# Minibinder design against a Virgibacillus SLAP domain-containing protein

A tryptophan marks the binding site on the SLAP domain-containing protein from Virgibacillus. It lies on a target strand that pairs, backbone to backbone, with the first strand of a 63-residue minibinder, while the binder's helix rests against a helix of the target. All structures and binding effects here are computed, and none has been measured.

Target sequence: MQKLKFHPAWERTLSAKDRTQIESIFQDSKLSSEEQIQFTPVWQATNYKKELLITVLIHNTGKTAFTFDNQKMAYTQNGETIAESTFTLPVSIHEQTSMPWTFIFPTGSFSKKETYHSGTLAMKDF

Starting binder sequence: NNLTMEEKMEIVLDILEKLKEELEKEGYDVVIRVEAYPDGSSAITLYYYKDGKLAGYLEIVVR

Backbone model:
């Protein structure tokens, strides 16, 4: 059975409102058995440093833990890939576990589209 | 040298939570966020606000 877990740092910092929102998004997520790792959008933001912040639920529906190690990732809005980067995360995602996480796309690594407020994060293989 | 990434993040959060408490005593609203950079480092950032406007931030990057 898929479980929602928060990294300890998120547990210490997450507001009750945001926790409730993430729990609701998790409950409504429709997960496929075709892919071990799937993403559900949570938030999109831009910080003071003009970096693109993409918050998602990372779903591992598989039977083994998954580690992001130089994993190529793409962010797509309205059918257009606006950002690509490789990511190594400091955490593993345990089997049958979903976890929220925020990916930072640094300035210069994305095409800014002010008219779009959401998009789709995906892993790109070699 | 012997600290894990998780141990480093805990130390940073302990420090930032103390700063958060002091800023709240001075009337600020404070948010701490945890995010990941492509290179595997984590950003743990304290943002503080007065009257709904960002007054400052402190970012600590953990490697």
């Amino acid at each position: 059975m898929q479980k929602l877990k928060f990294h300890p740092a998120w547990e210490r910092t997450l507001s009750a409102k945001d926790r409730t929102q993430i729990e609701s998004i998790f409950q409504d997520s429709k997960l496929s058995s075709e892919e071990q790792i799937q993403f559900t959008p949570v938030w999109q933001a831009t910080n003071y440093k003009k970096e693109l912040l993409i918050t998602v639920l990372i779903h591992n529906t598989g039977k083994t833990a998954f580690t992001f190690d130089n994993q190529k990732m793409a962010y797509t809005q309205n059918g257009e890939t606006i950002a690509e980067s490789t990511f190594t995360l400091p955490v593993s995602i345990h089997e049958q576990t979903s976890m929220p996480w925020t990916f930072i796309f640094p300035t210069g690594s994305f095409s800014k589209k002010e008219t779009y407020h959401s998009g789709t994060l995906a892993m790109k293989d070699f | 040298n012997n600290l894990t990434m998780e141990e480093k993040m805990e130390i940073v959060l302990d420090i930032l939570e103390k700063l958060k408490e002091e800023l709240e005593k001075e009337g600020y609203d404070v948010v701490i966020r945890v995010e990941a950079y492509p290179d595997g480092s984590s950003a743990i950032t304290l943002y503080y606000y007065k009257d709904g406007k960002l007054a400052g931030y402190l970012e600590i990057v953990v490697r």

Each candidate makes one or more swaps in the baseline, the best binder so far, and is compared with it.

1. A36Q/P38F changes binder Ala36, which lies against target Trp101 and pairs with the backbone of Thr102 and Ile104, and binder Pro38, a loop residue touching target Phe87, Thr88 and Pro106. Introducing both swaps lowers the predicted affinity. The candidate cannot be placed reliably on the target, so its contacts offer no explanation, and neither swap can be singled out.

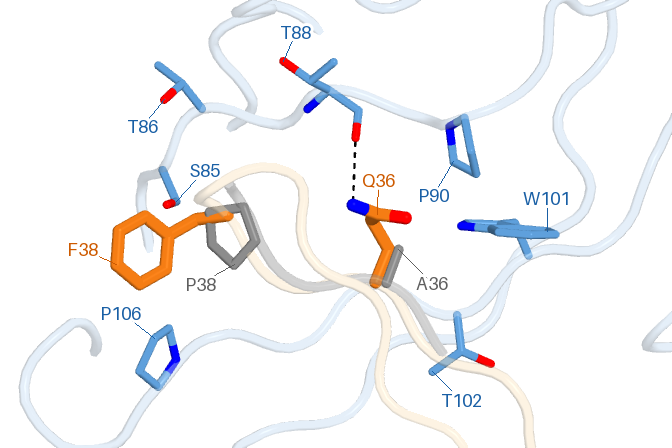
A36Q/P38F near target Thr88, Trp101, Thr102 and Pro106, with old side chains in gray, new ones in orange and target residues in blue. The close-ups each come from a single predicted structure, whose polar contacts are dashed; some don't hold up in repeat predictions, and the text doesn't count them.

2. E35A shortens a first-strand glutamate that rests on target Thr102 and Ile104. Bearing this swap, the binder is predicted to bind much more strongly. Ala35 keeps both contacts, and binder Glu10 gains a salt bridge to target Arg12. A methyl group probably suits this largely nonpolar spot better than a carboxylate, which is costly to shield from water. E35A enters the baseline.

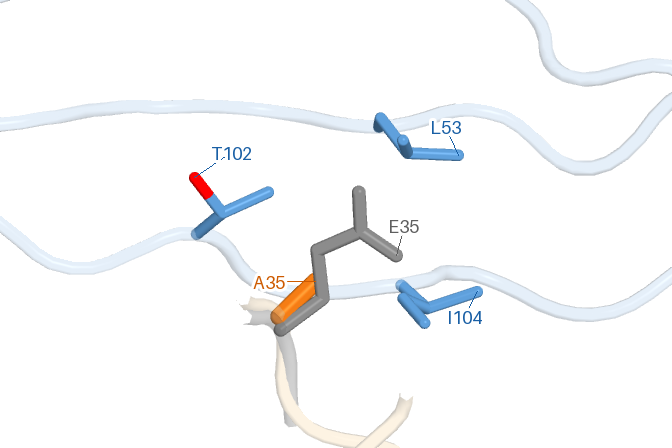
E35A beside target Leu53, Thr102 and Ile104.

3. The I32V/A35V candidate alters two first-strand residues: Ile32, which touches target Thr13, and Ala35, which touches target Thr102 and Ile104. It is modelled as a far weaker binder than the baseline. No dependable bound arrangement emerges. A branched valine may crowd position 35, but trimming Ile32 could also be responsible.

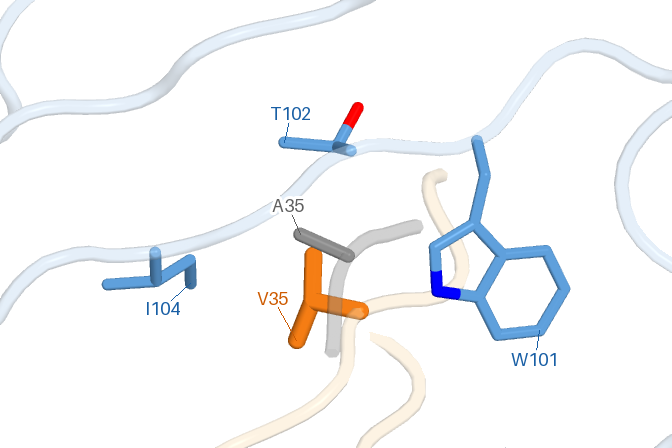
A35V beside target Trp101, Thr102 and Ile104.

4. M9R replaces a methionine of the binder's helix that leans on target His7. The swap is likely a wash for predicted binding, and the baseline stands. Arg9 only grazes target His7 and Pro90, which suggests that the methionine's contact contributes little.

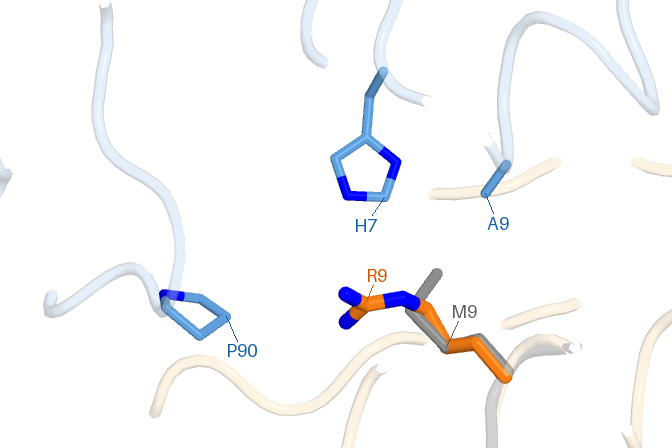
M9R with target His7, Ala9 and Pro90.

5. Y37E replaces a first-strand tyrosine that hydrogen-bonds to target Lys49 and Glu51 and lies against Glu51 and Ile104. Introducing it sharply lowers the computed affinity. Glu37 still touches Ile104 but brings a negative charge close to Glu51, and binder Pro38 and Gly40 lose their backbone hydrogen bonds to target Thr88. Repulsion and the missing ring plausibly unsettle the adjoining loop.

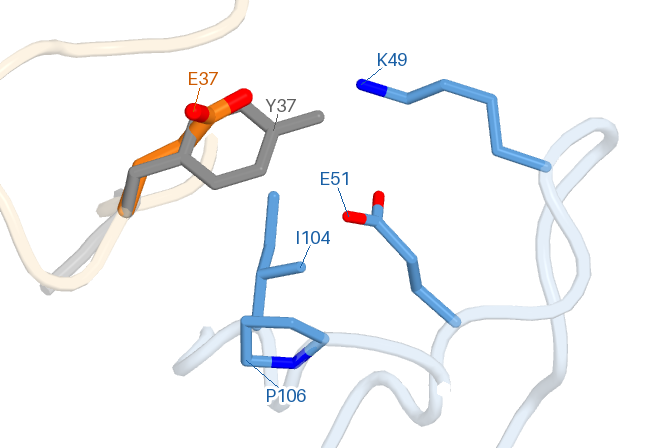
Y37E among target Lys49, Glu51, Ile104 and Pro106.

6. L13Y/Y57M changes binder Leu13, which meets Ala9 and Arg12 on the target's helix, and third-strand Tyr57, which meets target Tyr48. With these swaps, the binder is expected to bind far less strongly. Both new residues keep those partners and Tyr13 adds target Thr13, but binder Met9 leaves target His7. Extra bulk between the helices or the loss of a ring beside Tyr48 could be the cause.

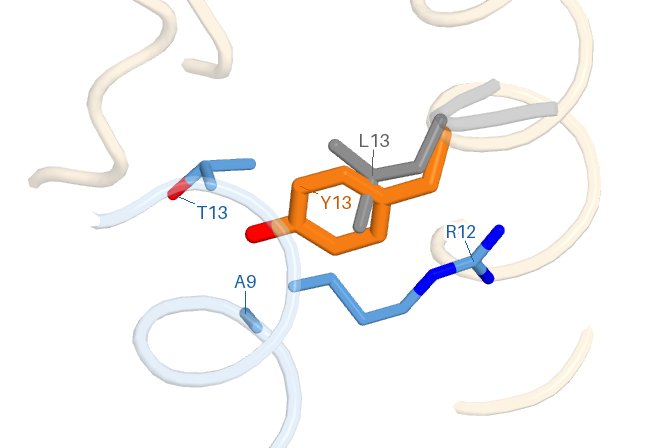
L13Y facing target Ala9, Arg12 and Thr13.

7. The E10S candidate replaces the helix glutamate that forms a salt bridge with target Arg12. It is predicted to be neither stronger nor weaker than the baseline, and is not kept. Ser10 hydrogen-bonds to the same arginine, so a charge here appears dispensable.

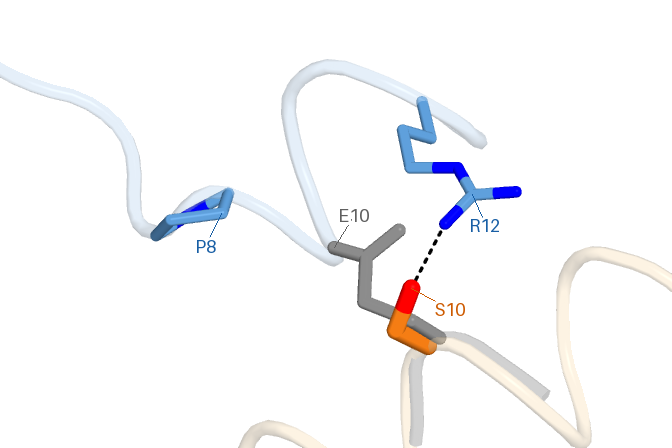
E10S with target Pro8 and Arg12.

8. A36S/A55V changes the paired-strand alanine next to target Trp101 and a third-strand alanine with no lasting target contact. The pair is likely an improvement in predicted binding. Ser36 preserves the packing and backbone pairing and adds a hydrogen bond to Trp101. Val55 makes no regular contact, and binder Glu10 loses its salt bridge. The added hydrogen bond is a plausible cause, though valine's preference for strands may also help. Both swaps join the baseline.

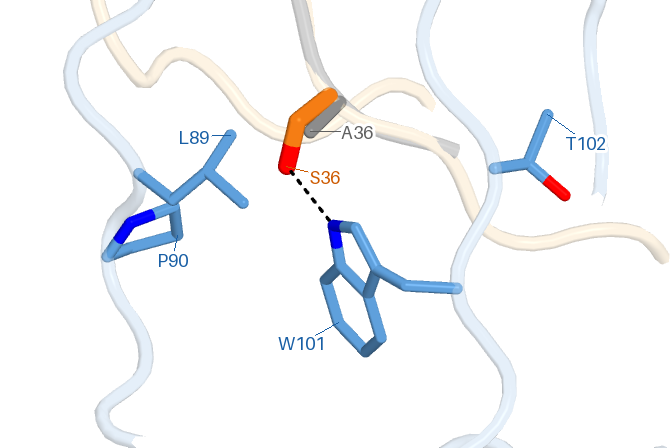
A36S near target Leu89, Pro90, Trp101 and Thr102.

9. P38F, now made alone, replaces the loop proline nestled against target Phe87 and Pro106. Introducing it greatly lowers the modelled affinity. Phe38 keeps the backbone hydrogen bond to target Thr88 but loses both packing contacts. The large aromatic group apparently cannot settle where proline's compact ring does.

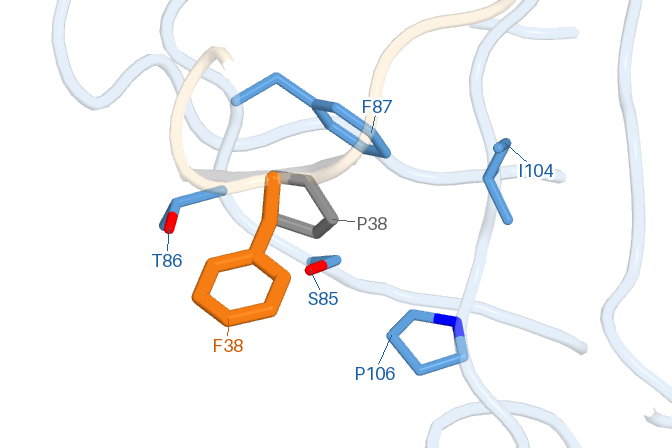
P38F near target Ser85, Phe87, Ile104 and Pro106.

10. S36A/V61E removes the hydroxyl from binder Ser36, a hydrogen-bond partner of target Trp101, and changes third-strand Val61, which has no persistent target contact. Bearing both swaps, the binder is predicted to bind less strongly. Ala36 loses that hydrogen bond, while Glu61 gains a salt bridge to target Lys49. This fits a useful role for Ser36, although glutamate at position 61 may carry its own cost.

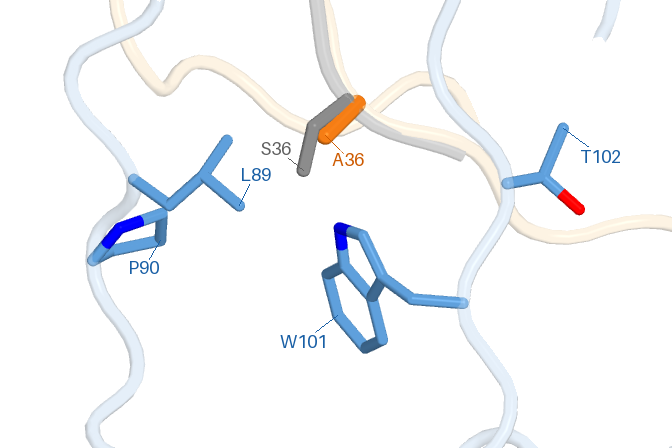
S36A near target Leu89, Pro90, Trp101 and Thr102.

11. The V34A candidate trims a first-strand valine that sits against target Ala9. It is by far the weaker binder in the prediction. Ala34 instead touches target Trp101 and makes a backbone hydrogen bond with Trp10, and the binder's helix picks up contacts. However, binder Ser36 stops packing against Trp101, and Pro38 and Gly40 lose their bonds to target Thr88. Valine's bulk may hold the strand in the position that those bonds need.

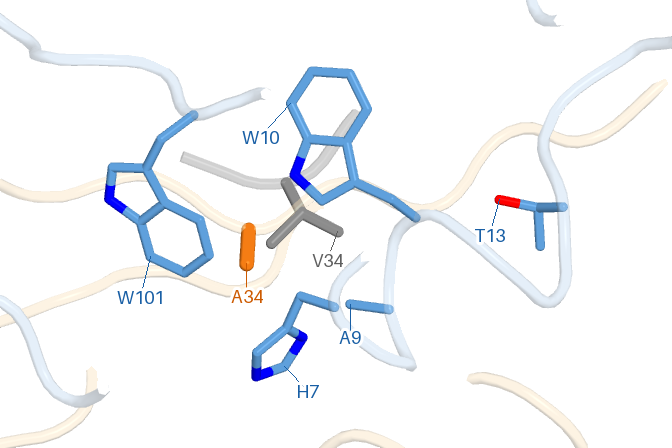
V34A among target Ala9, Trp10, Thr13 and Trp101.

12. E17F/Y57L replaces a helix glutamate salt-bridged to target Arg12 and the tyrosine beside target Tyr48. The pair is likely a setback for computed affinity. Phe17 lies against target Arg12 and Thr13, and Leu57 still reaches Tyr48. Nonpolar contact may be a poor substitute for the salt bridge, or position 57 may prefer its aromatic ring; the two effects are not separated.

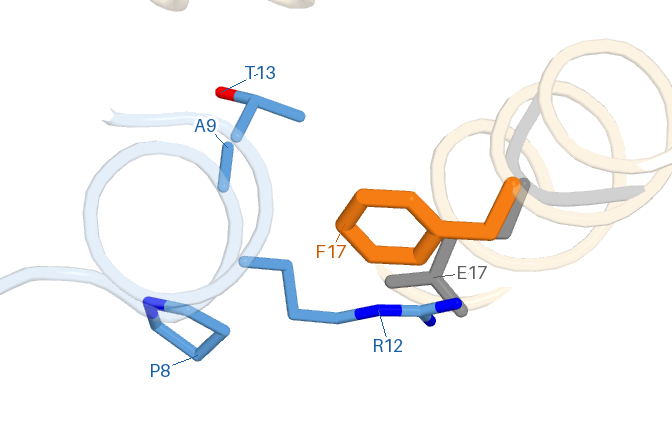
E17F near target Ala9, Arg12 and Thr13, with the old binder laid onto the new pose.

13. D14E adds one methylene to a helix aspartate that also forms a salt bridge with target Arg12. Introducing it lowers the expected affinity. Glu14 makes only glancing contact with the arginine, although binder Tyr37 gains a contact with target Pro106. The charge is unchanged, so the longer side chain probably puts the carboxylate in a less useful place.

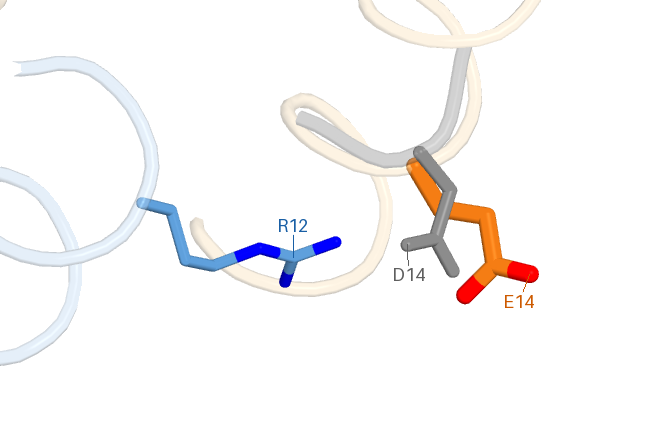
D14E beside target Arg12.

14. L13I moves the branch point of the helix side chain that touches target Ala9 and Arg12. Bearing this swap, the binder binds with about the same predicted strength, so Leu13 stays. Ile13 keeps both contacts and adds target Thr13, while binder Val34 reaches target Trp10. The position seems to accept either aliphatic shape, and the extra contacts bring no evident gain.

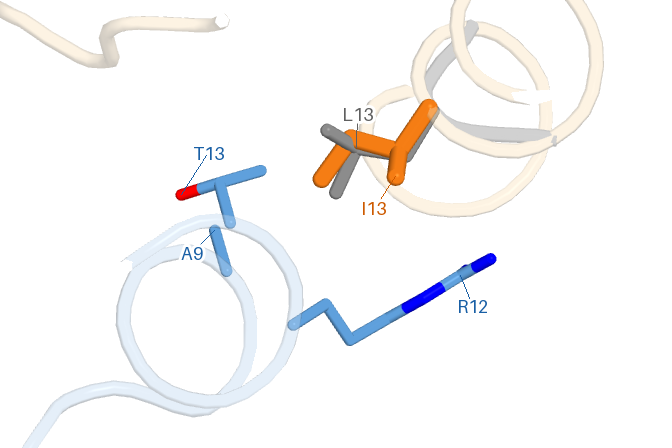
L13I facing target Ala9, Arg12 and Thr13.

15. The P38L candidate puts leucine in place of the proline that contacts target Phe87 and Pro106. It is computed to be a much weaker binder than the baseline. Leu38 retains both contacts and the backbone bond to target Thr88, and adds Ser85, so lost contacts do not explain the drop. Since phenylalanine also fares badly, proline's restraint of the loop backbone may be what matters.

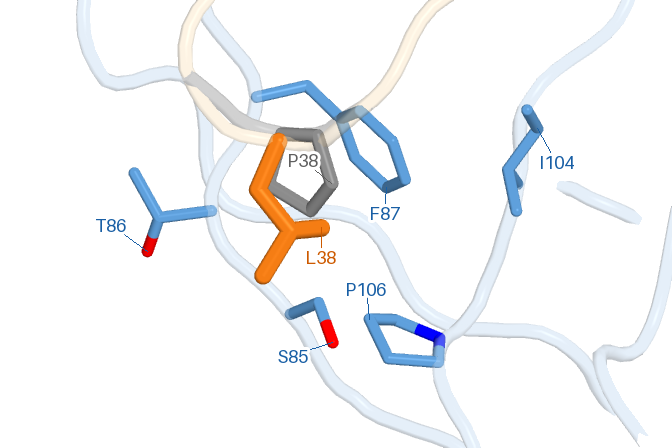
P38L near target Ser85, Phe87, Ile104 and Pro106.

16. S42L replaces a second-strand serine that scarcely reaches target Pro90. The swap is likely an improvement in modelled affinity. Leu42 rests against the proline ring, presumably covering nonpolar surface that the short, polar serine leaves open. S42L is carried into the baseline.

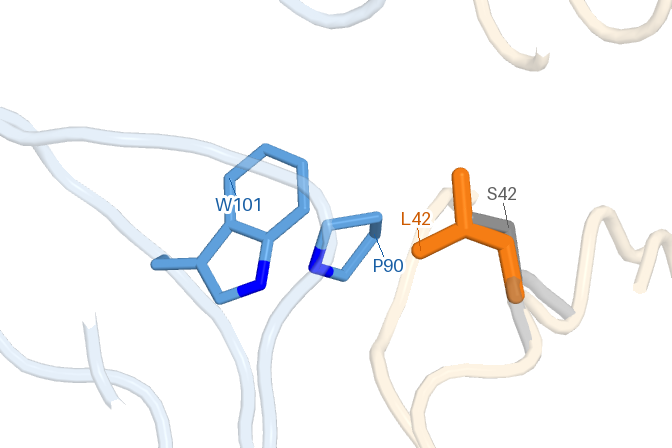
S42L with target Pro90 and Trp101.

17. D14N turns the aspartate salt-bridged to target Arg12 into a neutral amide of similar size. Introducing it leaves the predicted affinity about where it is, and Asp14 stays. Asn14 hydrogen-bonds to Arg12, and binder Ser36 gains a contact with target Leu89. Together with D14E, this suggests that length matters more than charge here.

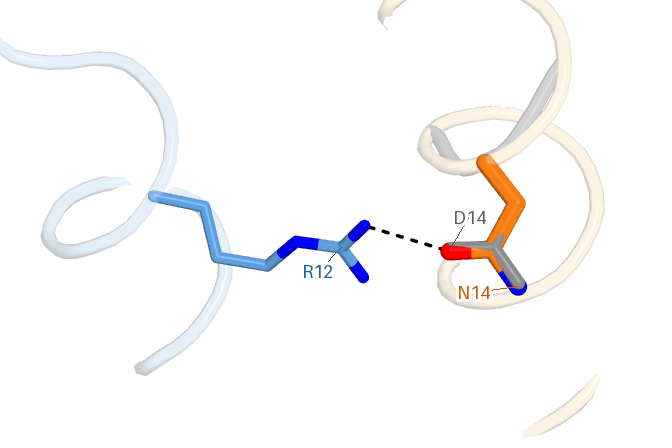
D14N beside target Arg12.

The best design overall is candidate 16, which carries E35A/A36S/S42L/A55V. It is predicted to bind far more strongly than the starting binder, and its interface is modelled with confidence.

Final binder sequence: NNLTMEEKMEIVLDILEKLKEELEKEGYDVVIRVASYPDGSLAITLYYYKDGKLVGYLEIVVR

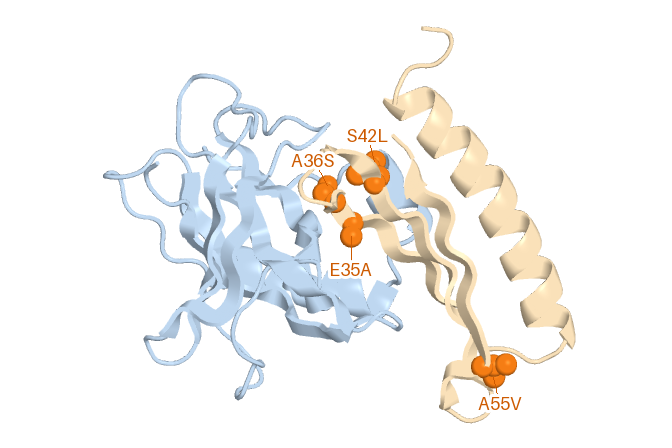
The whole final complex, with the target in pale blue, the binder in pale orange and the side chains changed by E35A/A36S/S42L/A55V as orange spheres.

The predictions favor an interface built on the binder's first strand and the loop after it, with backbone hydrogen bonds to target Thr102, Ile104 and Thr88. Along this stretch they favor valine's bulk at position 34, a small nonpolar alanine at 35, tyrosine at 37 facing target Lys49 and Glu51, and proline at 38. Serine at 36, hydrogen-bonded to target Trp101, probably helps, though it is never tested alone. On the second strand, leucine at 42 supplies a nonpolar partner for target Pro90.

On the binder's helix, the predictions favor leucine or isoleucine at 13 and a short aspartate or asparagine at 14 facing target Arg12, while positions 9 and 10 tolerate the swaps tried. Keeping binder Glu17, Ile32 and Tyr57 is prudent, although the evidence comes only from paired swaps. The changes to avoid are shrinking Val34, placing an acid at 37 beside target Glu51, exchanging Pro38 for a large hydrophobic residue, and lengthening the acid at 14.